The target is a translation elongation factor EFTu/EF1A C-terminal domain-containing protein from Paenibacillus.

Target sequence: MLEILAEINLLEETDGGMKRDGCSGMMPSFRVNDELIMCEILAADDQHQVFHRGKTYLVTIHLPYGEIFSDIIVPNYTFELNYGSRTVGKGTVINITQSKEKPK

Starting minibinder sequence: QFTPREVNRLWVGFQERNIDFFVDHNFSGESQRAQAEAFDAMPGVIDGDPAAERRLLDALRFVEERDEFIRMALDFFREEVGEDAAERIARVL

Modelled complex:
């Protein structure tokens, strides 16, 4: 499990984004090079935060299997957020807040 | 036996196969976390891990549109892994 602090921006629908705003707890996929991995996106201090498309939010991202990419997921890494092949957002890693393997 | 990379590819494929379910609904954060937890447990259920079976059943309690989610997951595992895999998941449910 990898936990990061990041800034994210969900795309406007007209740019290919979702039909609705996102929310804290959303579970898109996180792009690492040519791969996509599971992630959970959490607002820093409001579990009910709505992520309006087109706006930048400071978030914590939990990556259950992110530790296998710990050499790539580093501060200033830029990434896409996807549902399948559909890009719905983008972001930049600010810091790594936790790194450990967590069995399921 | 499934590796972390295989689980990630399966999750991504599941989202792609069922894209409208994930992008058109306004599920709570709790439901979205539960969806991922339930899906993540399914490889272990296929391998016969009792802890994974418990994780699956516990997570499904919080999944909104649960019947549709289960149907989608069974169809996905049937097509992507095999009939036996889907049957092993279905037997727990």
């Amino acid at each position: 499990m990898l936990e990061i602090l990041a800034e994210i921006n969900l795309l406007e629908e007209t740019d290919g984004g979702m039909k609705r705003d996102g929310c804290s707890g959303m579970m898109p996929s996180f792009r690492v090079n040519d791969e996509l991995i599971m992630c959970e996106i959490l607002a820093a201090d409001d579990q009910h935060q709505v992520f309006h498309r087109g706006k930048t939010y400071l978030v914590t991202i939990h990556l259950p299997y992110g530790e296998i990419f710990s050499d790539i997921i580093v501060p200033n890494y830029t990434f896409e957020l996807n549902y399948g092949s559909r890009t719905v957002g983008k972001g930049t890693v600010i810091n790594i807040t936790q790194s450990k393997e967590k069995p399921k | 036996q499934f590796t972390p990379r295989e689980v990630n590819r399966l999750w991504v494929g599941f989202q792609e196969r069922n894209i409208d379910f994930f992008v058109d609904h306004n599920f709570s954060g709790e439901s979205q976390r539960a969806q991922a937890e339930a899906f993540d447990a399914m490889p272990g259920v296929i391998d016969g891990d009792p802890a994974a079976e418990r994780r699956l059943l516990d997570a499904l309690r919080f999944v909104e549109e649960r019947d549709e989610f289960i149907r989608m997951a069974l169809d996905f595992f049937r097509e992507e892994v095999g009939e036996d895999a889907a049957e092993r998941i279905a037997r727990v449910l």

Every structure and binding outcome here is a prediction, with no laboratory measurement behind it.

The first variant makes the replacement F27L in a binder loop, where Phe27 only grazes the target's Cys23. It scores level with the starting design, which remains the reference. Leucine makes equally little contact, so this position probably contributes little to the interface.

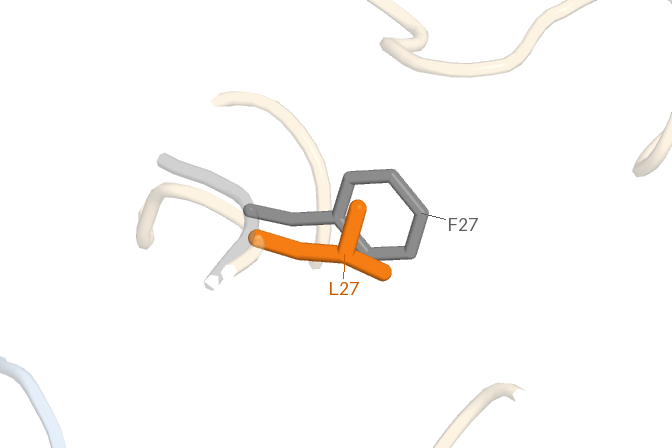
F27L, with no target residue near enough to draw; close-ups show the old side chain in gray, the new in orange and target residues in blue. Only one of the repeated predictions is pictured each time, with dashes for its possible hydrogen bonds; the description keeps to bonds found in a majority of the models.

In the binder's third helix, Q32D replaces a glutamine that rests against the target's Met26. Computed binding holds steady, and the reference stays. Asp32 keeps that contact and adds a salt bridge to target Arg20, whose benefit may be cancelled by the cost of stripping water from the two charges.

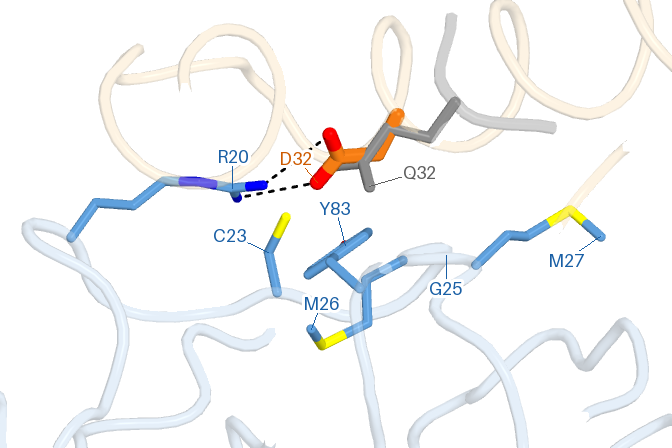
Q32D with target Arg20, Met26 and Met27.

Q15V alters the first helix, where Gln15 hydrogen-bonds to the target's Ser29 and Met27 backbone and lies against its Tyr83. This variant scores below the reference. Valine still meets Tyr83 but makes neither hydrogen bond, and its short, branched side chain probably fits the site less well than a long, flexible one.

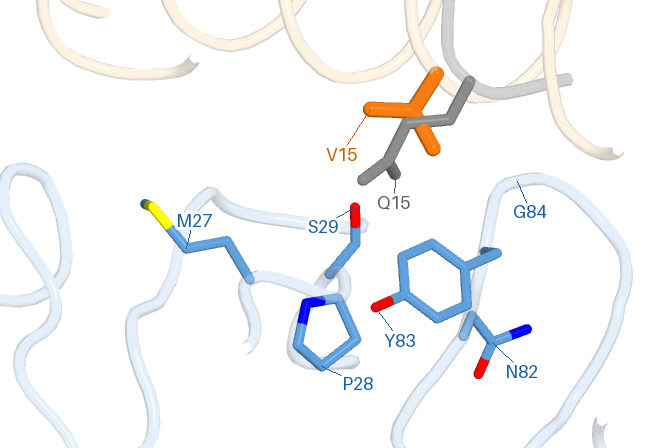
Q15V with target Met27, Ser29 and Tyr83.

R55D reverses a charge in the fourth helix, where Arg55 scarcely reaches the target's Lys104. Computed binding is essentially unchanged, so arginine stays. Although an acid could pair with lysine, Asp55 forms no lasting target contact and seems too peripheral to matter.

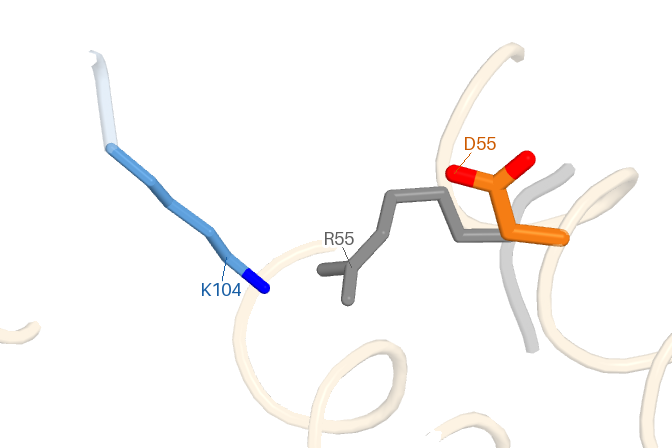
R55D with target Lys104.

V12L lengthens a first-helix valine that nestles against the target's Leu36 and Gly84. The modelled interface deteriorates sharply. Leu12 touches Leu36 but loses Gly84, which suggests a space too tight for a larger side chain, even another hydrophobic one.

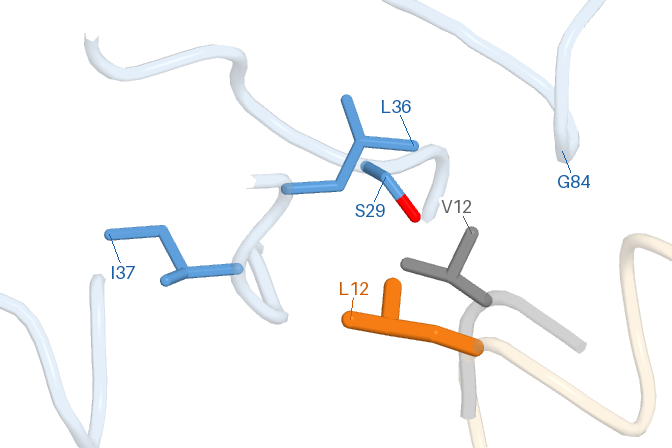
V12L with target Leu36 and Gly84.

Q15M+D24E changes both the hydrogen-bonding Gln15 and the second helix's Asp24, which forms a salt bridge with target Lys19 and a backbone hydrogen bond to target Arg20. The pair scores about even with the reference and is not kept. Met15 trades its hydrogen bonds for packing against target Pro28 as well as Tyr83, while Glu24 hardly reaches Lys19. Flexible methionine may compensate through shape, though the two effects cannot be separated.

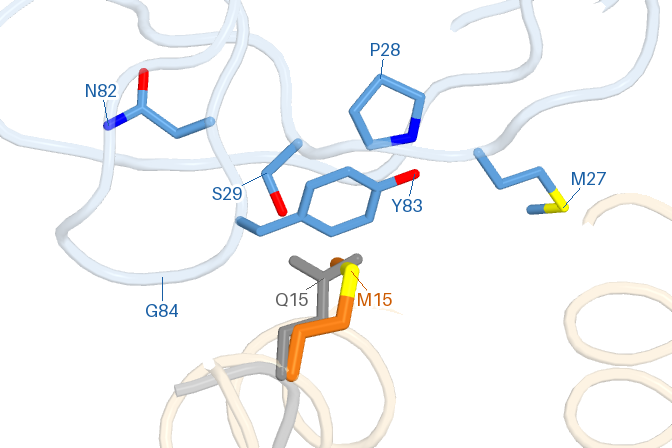
Q15M with target Met27, Pro28, Ser29 and Tyr83.

V23T puts a hydroxyl on the second helix, where Val23 contacts the target's Met18 and Tyr83. Computed binding goes up, and this variant becomes the reference. Thr23 stays against Tyr83, and its backbone hydrogen-bonds to target Arg20. Threonine has nearly the shape of valine, so it plausibly preserves the fit while better suiting the polar groups nearby.

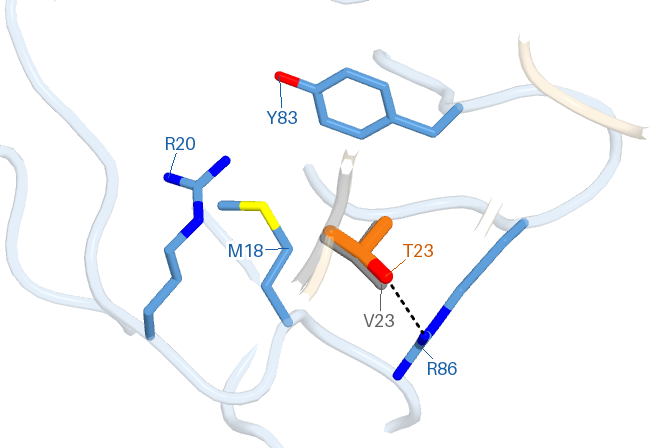
V23T with target Met18, Arg20, Tyr83 and Arg86.

Next door, D24W replaces an aspartate that now only brushes the target's Lys19 and Arg20. The variant scores far below the reference. Trp24 leans on Lys19, which does not explain so large a fall. Exchanging a negative charge for a bulky ring beside two basic residues may be the cost.

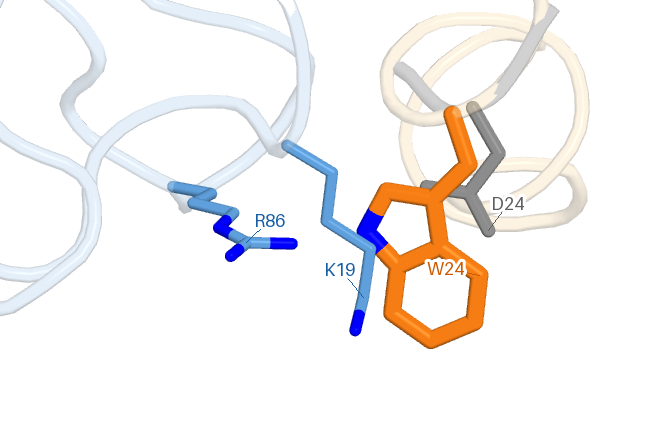
D24W with target Lys19 and Arg86.

Q15E turns the binder amide that bonds to target Ser29 and the Met27 backbone into an acid. Computed binding barely moves, leaving the reference in place. Glu15 loses the backbone bond but retains target Ser29 and Tyr83. Keeping glutamine's length and shape appears to be enough.

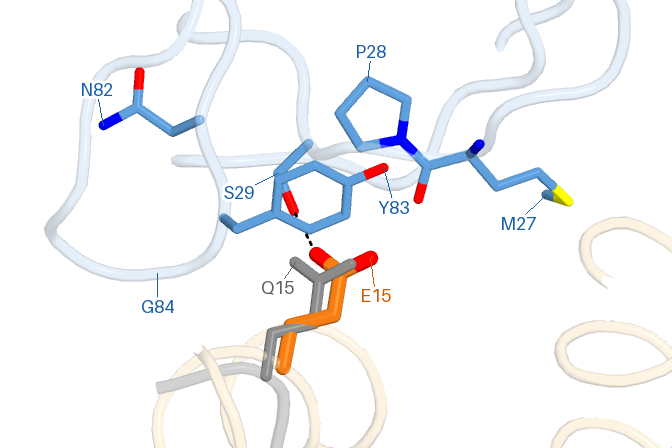
Q15E with target Met27, Ser29 and Tyr83.

Q32D returns, now alongside Thr23, with Gln32 still lying against the target's Met26. The modelled interface is again no better or worse, and glutamine stays. Asp32 keeps the packing and bridges to target Arg20 as before, a reminder that an added salt bridge need not be a net gain.

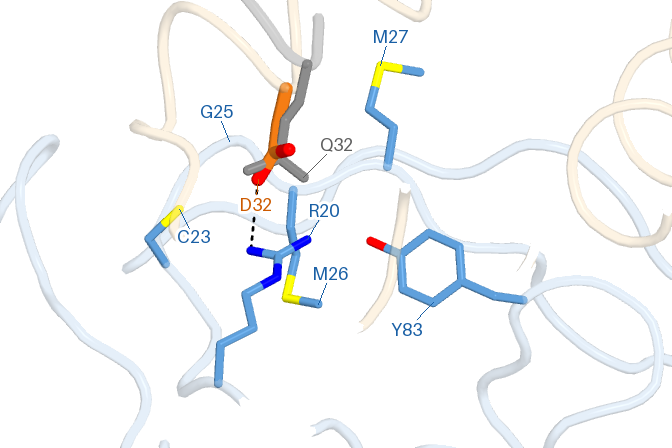
Q32D with target Arg20, Cys23 and Met26.

Q15Y places an aromatic ring where Gln15 meets the target's Met27, Ser29 and Tyr83. Computed binding goes down steeply. Tyr15 retains the Met27 backbone bond and the Tyr83 contact but loses Ser29. The methionine variant also lacks the Ser29 bond without such a penalty, so the ring's rigid bulk is the likelier cause.

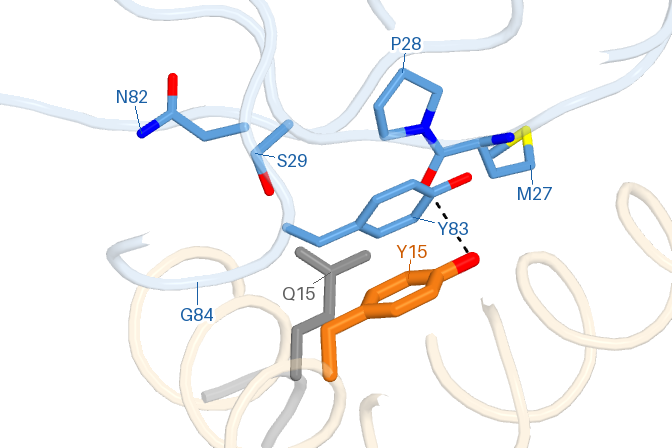
Q15Y with target Met27, Ser29 and Tyr83.

V12H substitutes a polar ring for Val12, which in the current reference sits against target Leu36. The result scores below the reference. His12 touches both Leu36 and Gly84 of the target, so more contact does not ensure a better fit. Together with leucine, it points to a site that prefers a small side chain.

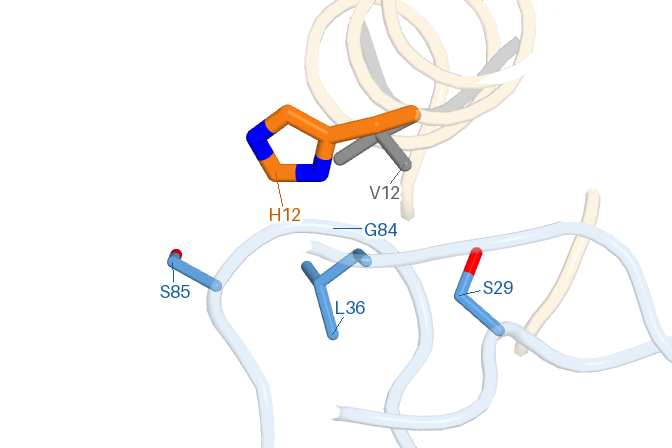
V12H with target Leu36 and Gly84.

N8L+G29H alters the first and third helices. Asn8 hydrogen-bonds to the target's Met38 backbone and contacts its Ile37 and Tyr65, while Gly29 skims the target loop from Cys23 to Gly25. The modelled interface deteriorates badly. Leu8 preserves the packing without the hydrogen bond, and His29 presses on target Ser24 and Gly25. An unpartnered backbone group, crowding at the loop or both could be responsible.

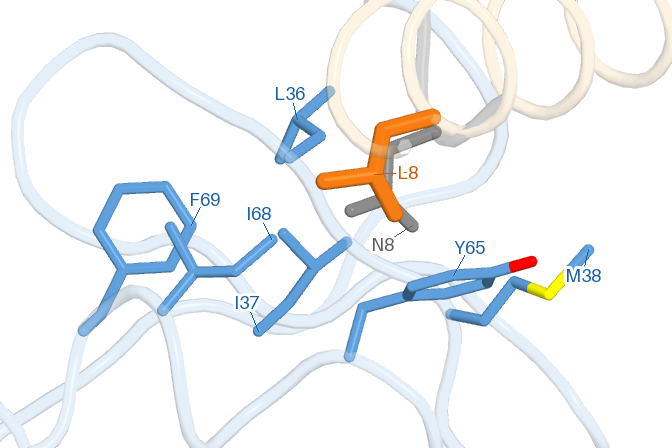
N8L with target Ile37, Met38 and Tyr65.

F22Q removes a second-helix ring that lies against target Tyr83, at a residue whose backbone bonds to target Arg20. Computed binding goes down. Gln22 still reaches Tyr83, but the backbone bond is gone, and an amide is probably a poorer partner for tyrosine than another aromatic ring.

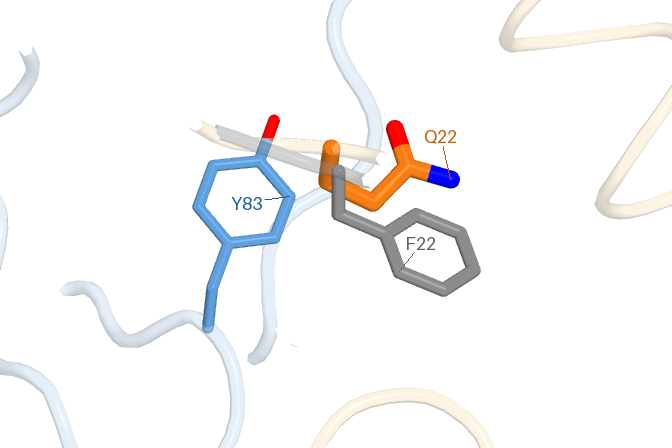
F22Q with target Tyr83.

In the same helix, I19L shifts the branch point of a side chain that touches the target's Tyr83 and Arg86. The variant roughly ties with the reference and is not adopted. Leucine makes the same contacts, suggesting that either hydrophobic shape serves.

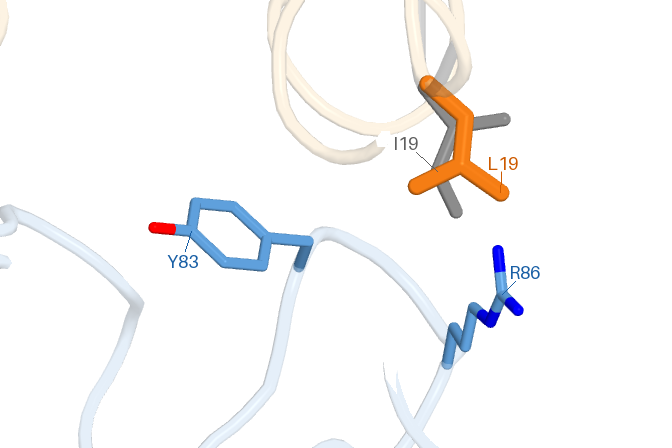
I19L with target Tyr83 and Arg86.

A36S adds a hydroxyl to the third helix's Ala36, which abuts the target's Met27. This one scores below the reference. Ser36 has the same contact and gains no hydrogen bond to the target, so the likely penalty is a polar group in nonpolar surroundings.

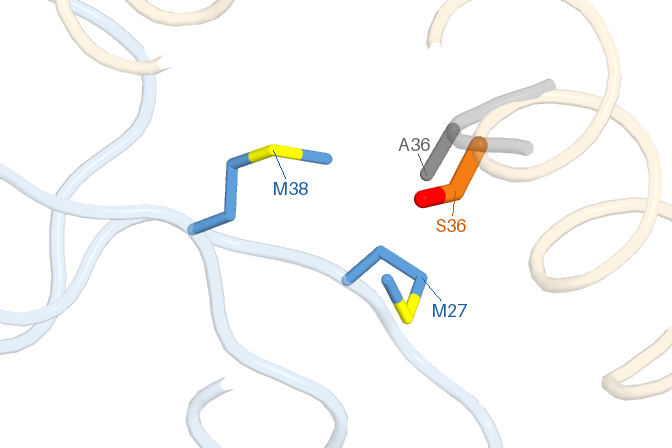
A36S with target Met27 and Met38.

N8S+D24E shortens Asn8, the partner of target Ile37, Met38 and Tyr65, and lengthens Asp24, which sits at the fringe of target Lys19 and Arg20. The modelled interface deteriorates. Glu24 gains a salt bridge to Lys19, but Ser8 loses the Met38 backbone bond and most of its packing. Those losses are the likelier cause, although neither replacement is tested alone.

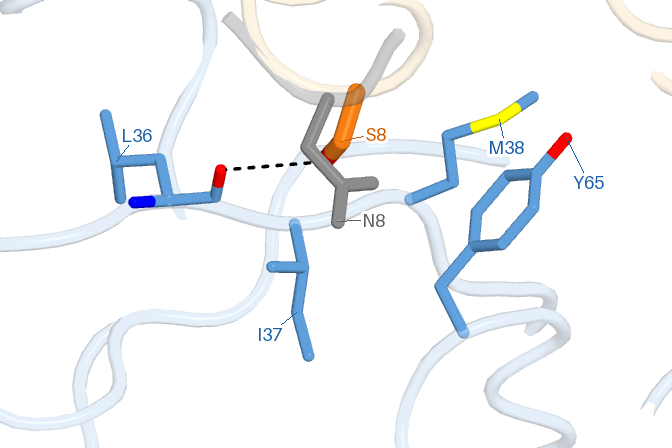
N8S with target Leu36, Ile37, Met38 and Tyr65.

A36W exchanges the binder methyl group beside target Met27 for a large indole ring. The variant scores above the reference and takes its place. Trp36 spans the target's Met27, Met38 and Tyr65, and binder Asn8 gains a hydrogen bond to the target's Leu36 backbone. The ring seems to cover a hydrophobic patch that alanine leaves open, consistent with serine's poor showing.

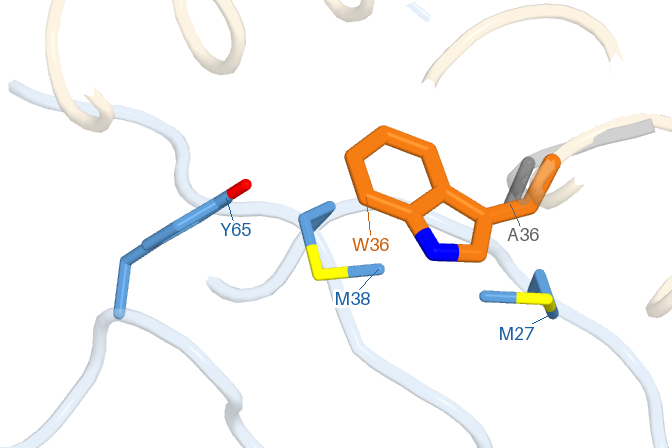
A36W with target Met27, Met38 and Tyr65.

P4W+N26M replaces Pro4, which meets target Tyr65 near the start of the first helix, and the loop residue Asn26, in faint contact with target Arg20. The modelled interface improves, and both replacements are kept. Trp4 reaches the target's Tyr65, Ile68 and Lys104, while the binder's new Met26 lies along target Arg20 and Asp21. Broader packing probably helps, but neither replacement can be credited alone.

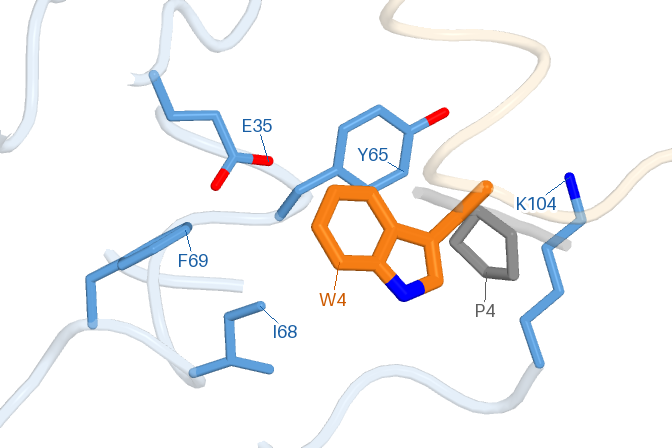
P4W with target Tyr65, Ile68 and Lys104.

The best design overall carries P4W+V23T+N26M+A36W. It scores far above the starting design, and its interface is predicted with confidence.

Final sequence: QFTWREVNRLWVGFQERNIDFFTDHMFSGESQRAQWEAFDAMPGVIDGDPAAERRLLDALRFVEERDEFIRMALDFFREEVGEDAAERIARVL

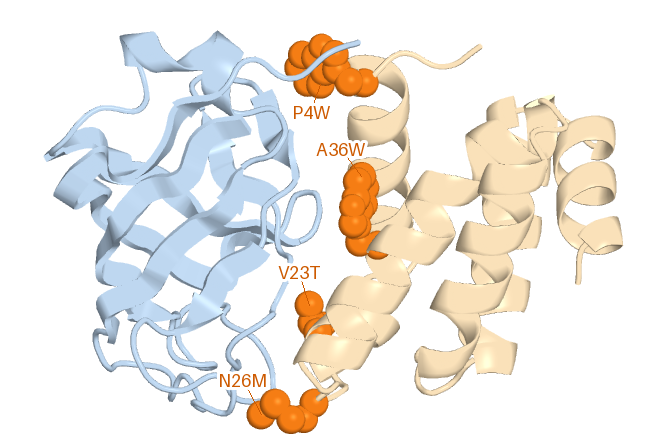
The final complex, with the target in pale blue, the binder in pale orange and side chains that differ from the start as orange spheres.

Against this target, the predictions favor a closely fitted first helix with generous hydrophobic packing around it. On that helix, they favor Asn8 bonding to the target's Leu36 and Met38 backbone, a compact Val12 against target Leu36, and a long, flexible residue such as glutamine at position 15. Around target Tyr83, they favor an aliphatic residue at binder position 19, an aromatic one at 22 and threonine at 23. Tryptophan at binder position 36 suits the target's Met27 and Met38, and binder Trp4 and Met26 are supported as a pair.

The same predictions argue against enlarging binder position 12, putting valine or tyrosine at 15 or tryptophan at 24, and making 22 or 36 polar. Asn8 seems best retained, though that evidence comes only from paired replacements. Adding an acid at binder position 32 or 55 brings no computed gain.